# Tuning a nanobody against an ArsR-type helix-turn-helix protein

The target is a bacterial HTH arsR-type domain-containing protein: MKSLLHPSLDTITVEQVLYALSEPTRLAIFKQLYACQQERNCSFFSDLGQKNNLSHHFKILRESGIIHVRIEGRQRFISLRQAELDKKFSGLLIAIYKNS

The starting nanobody is: QVQLQESGGGLVQPGSSLRLSCAASGFTFDDGDMHWVRQAPGKGPEWVSIIDEEGDTTNYATSVKGRFSISRDNPSKTLYLQMNSLRPEDSAVYYCARGWVFGDSSSNVLDEFDYRGQGTQVTVSS

The site spans the target's N-terminal tail, a helical face running from Cys42 to Glu63, and a hairpin from Ile71 to Arg76. The nanobody's CDR2 meets the tail, CDR3 covers the helices and hairpin, and acidic residues from all three CDRs pair with target arginines and lysines.

Numbering is sequential along each chain and follows no antibody scheme. All structures and changes in binding here are computed, with nothing measured experimentally.

## CDR2 and the tip of CDR3

The first design combines E53D and F102R, and is predicted to bind more weakly. Originally, binder Glu53 forms salt bridges with target Arg62 and Arg76, while binder Phe102 rests against target Cys42, Ser43, Lys51 and Leu54. The variant has no reliable pose. A shorter acid may not reach the arginines, and a positive charge may sit badly beside Lys51, but either mutation could be responsible.

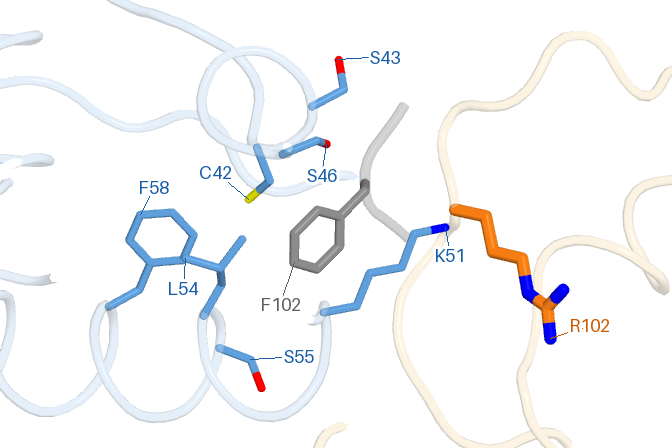
F102R laid onto the earlier pose, with the old side chain gray, the new one orange, and target residues including Cys42, Lys51 and Leu54 blue. Dashes in these pictures mark polar contacts in a single prediction; a bond that most other predictions lack is treated as absent in the text.

With T58G in CDR2, the modelled interface deteriorates. Binder Thr58 only grazes target Met1 and Lys2, so lost contacts hardly explain why the pose becomes uncertain. Glycine may instead loosen the backbone that positions its neighbours.

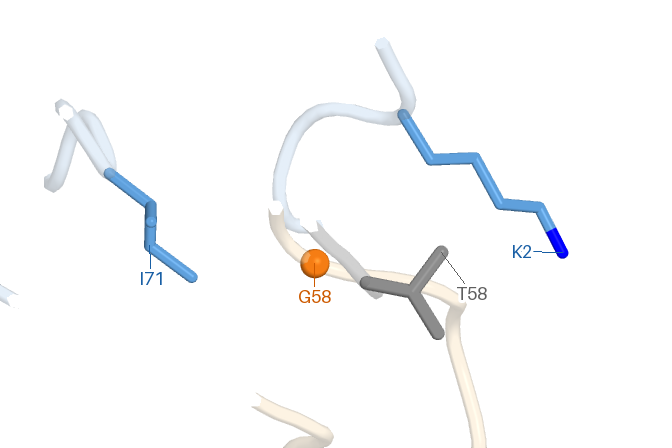
T58G laid onto the earlier pose, near target Lys2 and Ile71.

G103N in CDR3 improves the modelled interface and becomes the current lead. Like the glycine, binder Asn103 only brushes target Ser43 and Gln75. Nearby, however, backbone hydrogen bonds appear between binder Trp100 and target Lys51, and between binder Asp104 and target Arg74, although binder Glu53 loses its packing against target Lys59. Replacing a flexible glycine may help the loop settle.

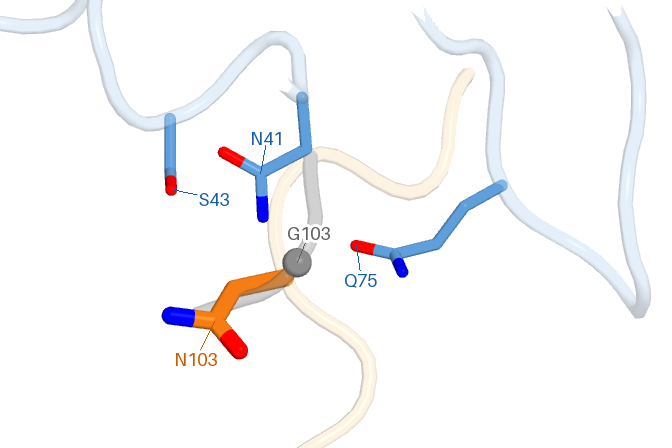
G103N beside target Asn41, Ser43 and Gln75.

Adding T57L and V109I makes the nanobody less likely to bind, by the model. Binder Thr57 nestles between the target's tail and Ile71, hydrogen bonding to the backbone of Ser3 and Leu4, while binder Val109 touches target Arg74. The variant cannot be placed with confidence. Both replacements are larger, so crowding at either position is plausible.

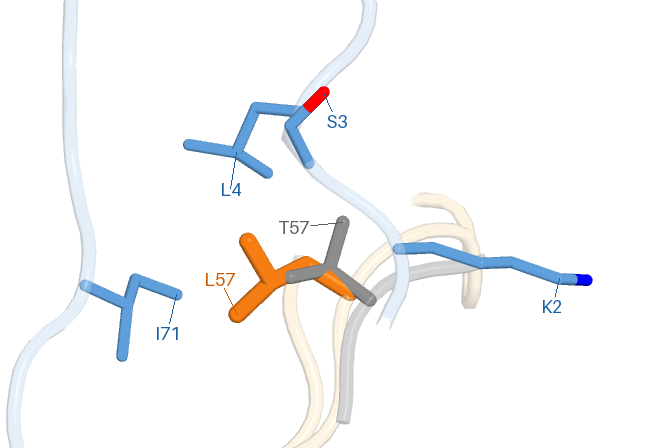
T57L among target Lys2, Ser3, Leu4 and Ile71.

D56E leaves predicted binding about the same and is not kept. Either acid at this CDR2 position merely skims target Lys2 and Leu5, so the extra reach seems to find nothing useful.

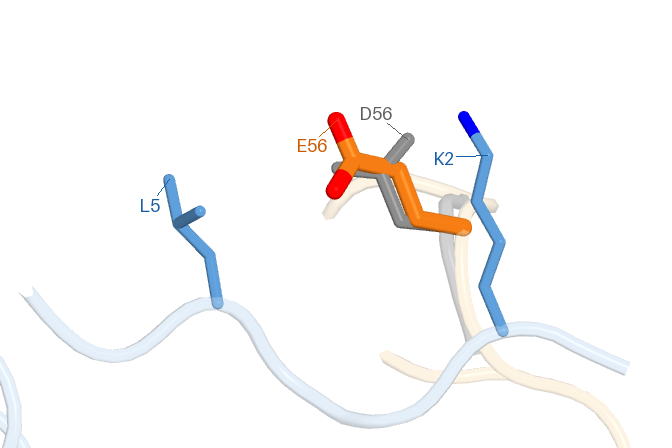
D56E near target Lys2 and Leu5.

## CDR3 on the helical face

The pair T58H and F102M is predicted to weaken binding. Binder His58 stays at the margin. Binder Met102 keeps contact with target Cys42, Ser43 and Lys51 and adds Ser46, but lacks phenylalanine's contact with Leu54 and its backbone hydrogen bond to Ser43. A flat ring may fill this patch better than a flexible chain, though the mutations are not separated. A new salt bridge from binder Glu54 to target Lys59 does not compensate.

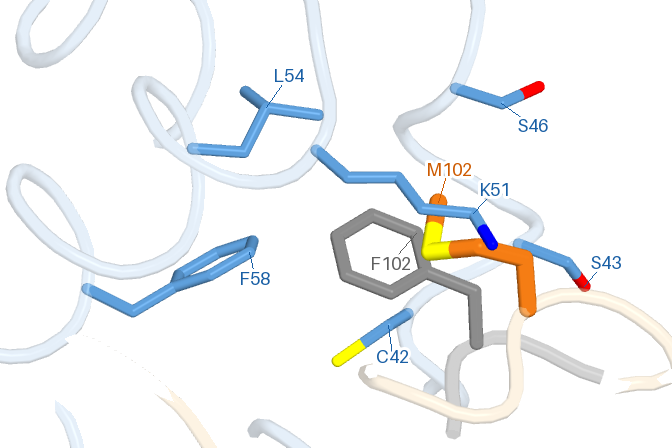
F102M with target Cys42, Ser43, Ser46, Lys51, Leu54 and Phe58.

The W100L design is predicted to bind far more tightly and takes over as the current lead. Binder Trp100 lies against target Cys42, Ser55, Phe58 and Arg76. Leucine gives up Arg76, keeps the others, and adds packing with Lys51 and Leu54, suggesting that a compact aliphatic group seats better among the helices.

In CDR1, binder Asp30 and Asp31 also gain hydrogen bonds to target Lys59 and His56, respectively. Some packing against the target's tail is lost, as is the backbone bond between binder Phe102 and target Ser43.

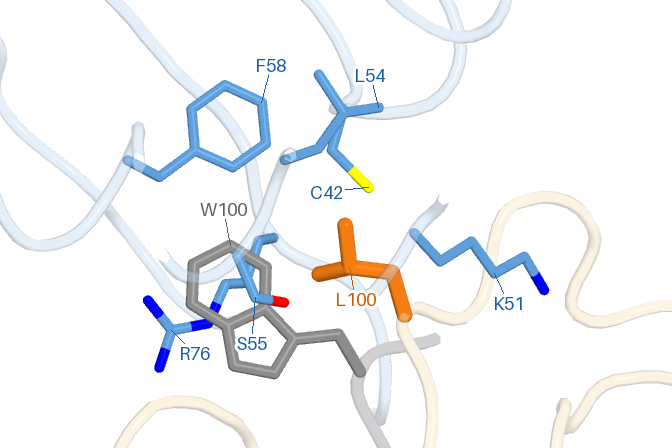
W100L with target Cys42, Lys51, Leu54, Ser55, Phe58 and Arg76.

## Around the hairpin and the base of CDR3

D52Y in CDR2 makes the modelled interface deteriorate sharply. Binder Asp52 sits against target Leu4, and no dependable pose emerges with tyrosine. The ring may be hard to accommodate in the existing arrangement.

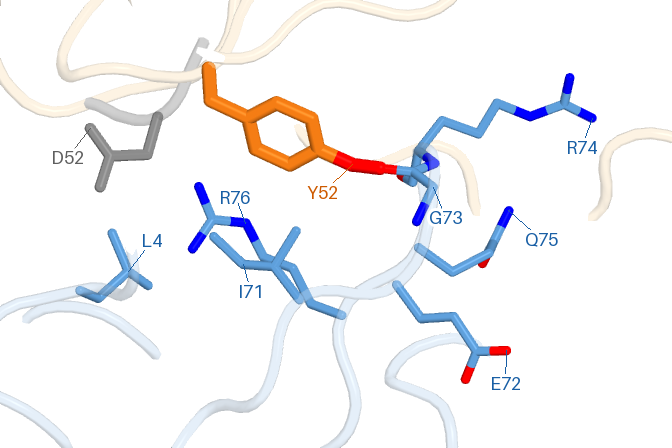
D52Y with target Leu4 and the stretch from Ile71 to Arg76.

With D114S, at the base of CDR3, predicted binding is much weaker. Binder Asp114 leans on target Lys51, whereas serine makes no lasting contact. Backbone hydrogen bonds also disappear from binder Val101 and Phe102 to target Gln75, and from binder Asp104 to target Arg74. In this background, the effect appears to spread along the loop.

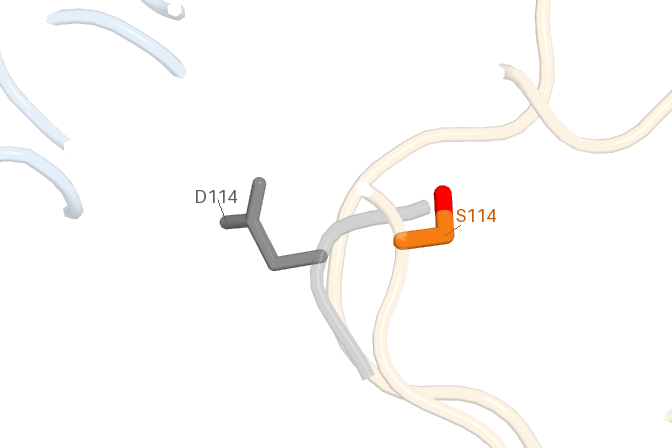
D114S with the old binder laid onto the new pose and no target residue close enough to draw.

D33Y in CDR1 leaves the design far less likely to bind, by the model. Binder Asp33 forms a salt bridge with target Arg76, which a neutral tyrosine cannot replace. The new pose is uncertain, but lost charge and added bulk are both reasonable suspects.

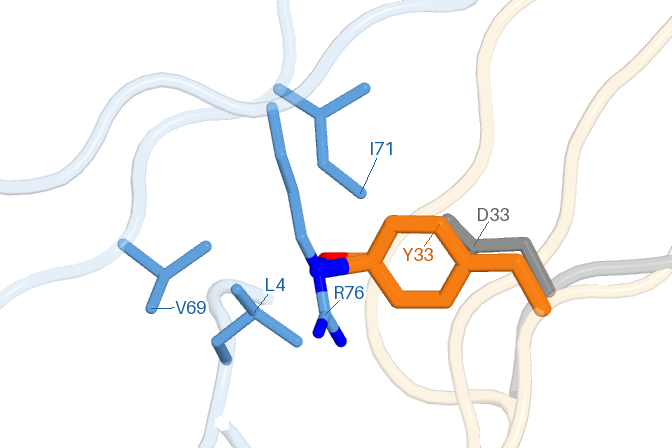
D33Y near target Leu4, Val69, Ile71 and Arg76.

Together, E112W and D114T cause a large drop in predicted binding. Binder Glu112 pairs with target Arg74 and makes a backbone hydrogen bond to target Lys51, which binder Asp114 also touches. Removing both acids beside these basic residues may be why no convincing pose results, though the bulky tryptophan could contribute.

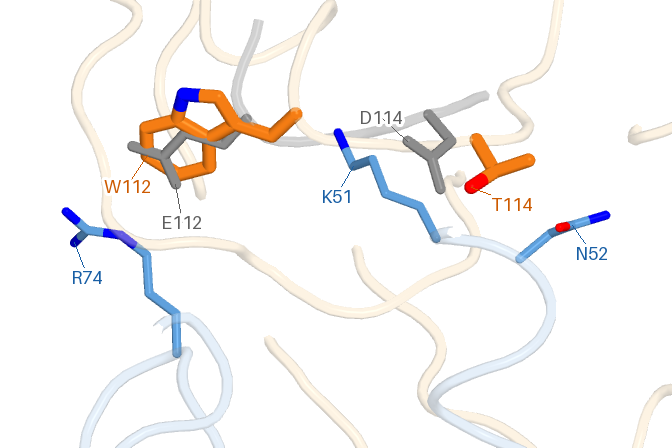
E112W and D114T with target Lys51, Asn52 and Arg74.

The D52W design is predicted to bind more weakly. Binder Trp52 leaves target Leu4 for Val69, Arg70, Ile71 and Arg76. Meanwhile, hydrogen bonds vanish between binder Thr57 and target Leu4, and between binder Val101 and target Gln75. The ring seems to find room at its neighbours' expense. Size is not the whole explanation, since the smaller tyrosine fares worse.

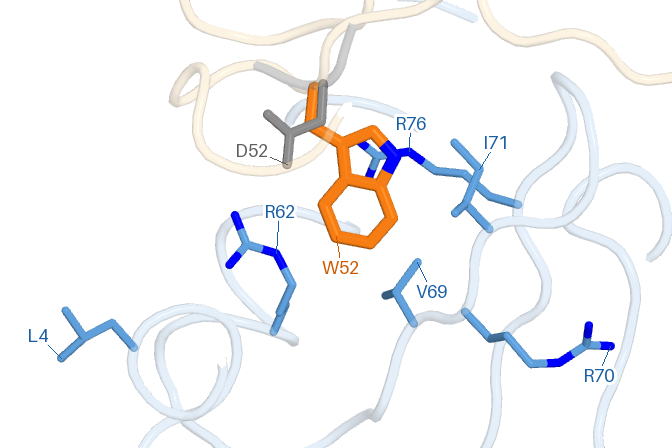
D52W with target Leu4, Arg62, Val69, Arg70, Ile71 and Arg76.

After D33A, the modelled interface deteriorates greatly. Binder Ala33 scarcely reaches target Arg76, and the salt bridge is gone. Binder Glu54 also switches from target Lys59 to Arg62, and binder Val101 loses its bond to target Gln75. Since small and large neutral replacements both do badly, the charge at position 33 probably matters.

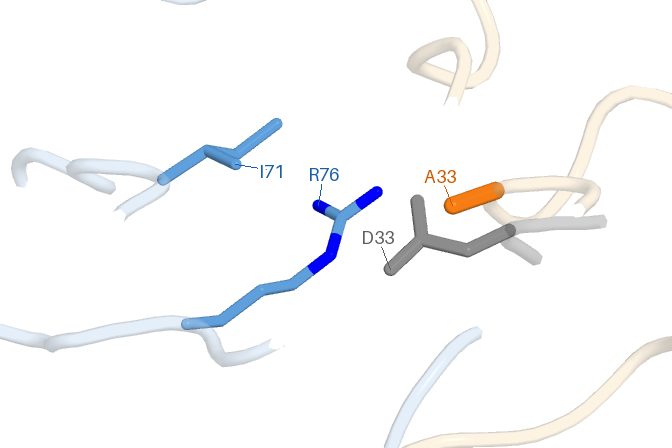
D33A beside target Ile71 and Arg76.

Combining D52I with D104E makes little difference to predicted binding, so the current lead stays. Binder Ile52 keeps target Leu4 and adds Ile71, while binder Glu104 still lies against target Arg74 and Gln75 but loses the backbone bond to Arg74. Binder Thr57 and Val101 also lose contacts. Gains and losses may cancel.

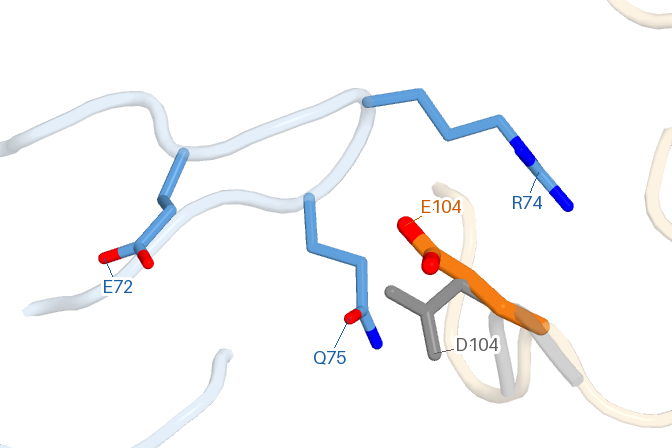
D104E beside target Glu72, Arg74 and Gln75.

H35L in CDR1 is predicted to weaken binding substantially. Binder His35 rests against target Arg74, and the leucine variant has no trustworthy pose. A polar ring may suit the arginine better, or help support the nanobody's own loops.

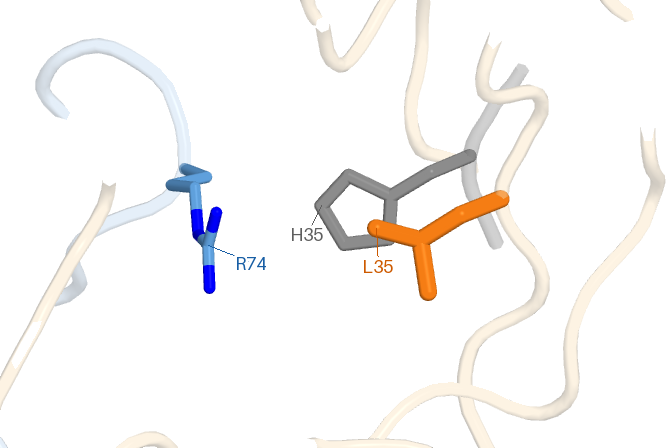
H35L next to target Arg74.

## The target's tail and Lys51

With T57V and D114S, the modelled interface improves, and both mutations are carried forward. Binder Thr57 had contacted target Ile71 and hydrogen bonded to the backbone of Leu4. The similarly shaped valine gives up that bond and fits against Ser3, Leu4 and Ile71. Binder Ser114 only grazes target Lys51 and Asn52. Because D114S alone does so poorly on the same lead, valine is the likely source of the gain, though the contacts do not explain why serine is now tolerated.

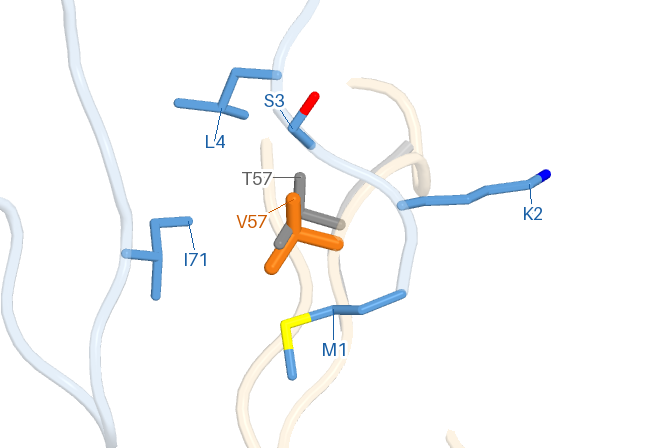
T57V with target Met1, Lys2, Ser3, Leu4 and Ile71.

## The interface as a whole

The best design carries T57V, W100L, G103N and D114S. It has a confident modelled interface and is predicted to bind far more tightly than the start.

Its sequence is: QVQLQESGGGLVQPGSSLRLSCAASGFTFDDGDMHWVRQAPGKGPEWVSIIDEEGDVTNYATSVKGRFSISRDNPSKTLYLQMNSLRPEDSAVYYCARGLVFNDSSSNVLDEFSYRGQGTQVTVSS

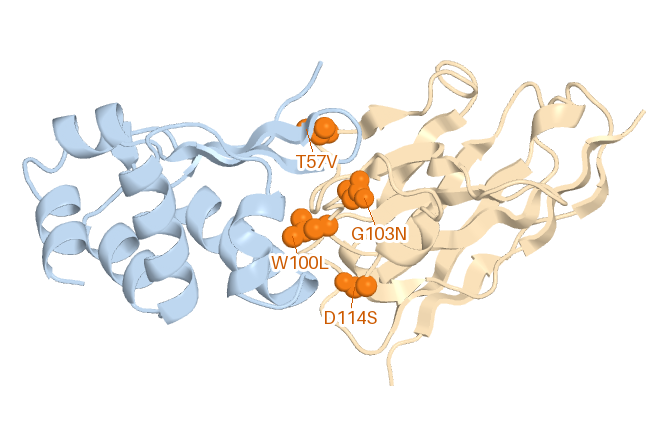
The final complex, with the target pale blue, the binder pale orange, and side chains that differ from the start as orange spheres.

The predictions favor compact hydrophobic side chains at two places: binder Leu100 against target Cys42, Leu54 and Phe58, and binder Val57 between target Leu4 and Ile71. They also favor asparagine over glycine at binder position 103, probably for loop shape.

Around these, the basic surface calls for acidic or polar partners, most clearly binder Asp33 for target Arg76 and binder His35 for target Arg74. Binder Glu53, Phe102 and Glu112 look worth keeping too, although that evidence comes from paired mutations.

On the binder, the predictions argue against aromatic rings at 52, glycine at 58, neutral residues at 33, and serine at 114 without valine at 57.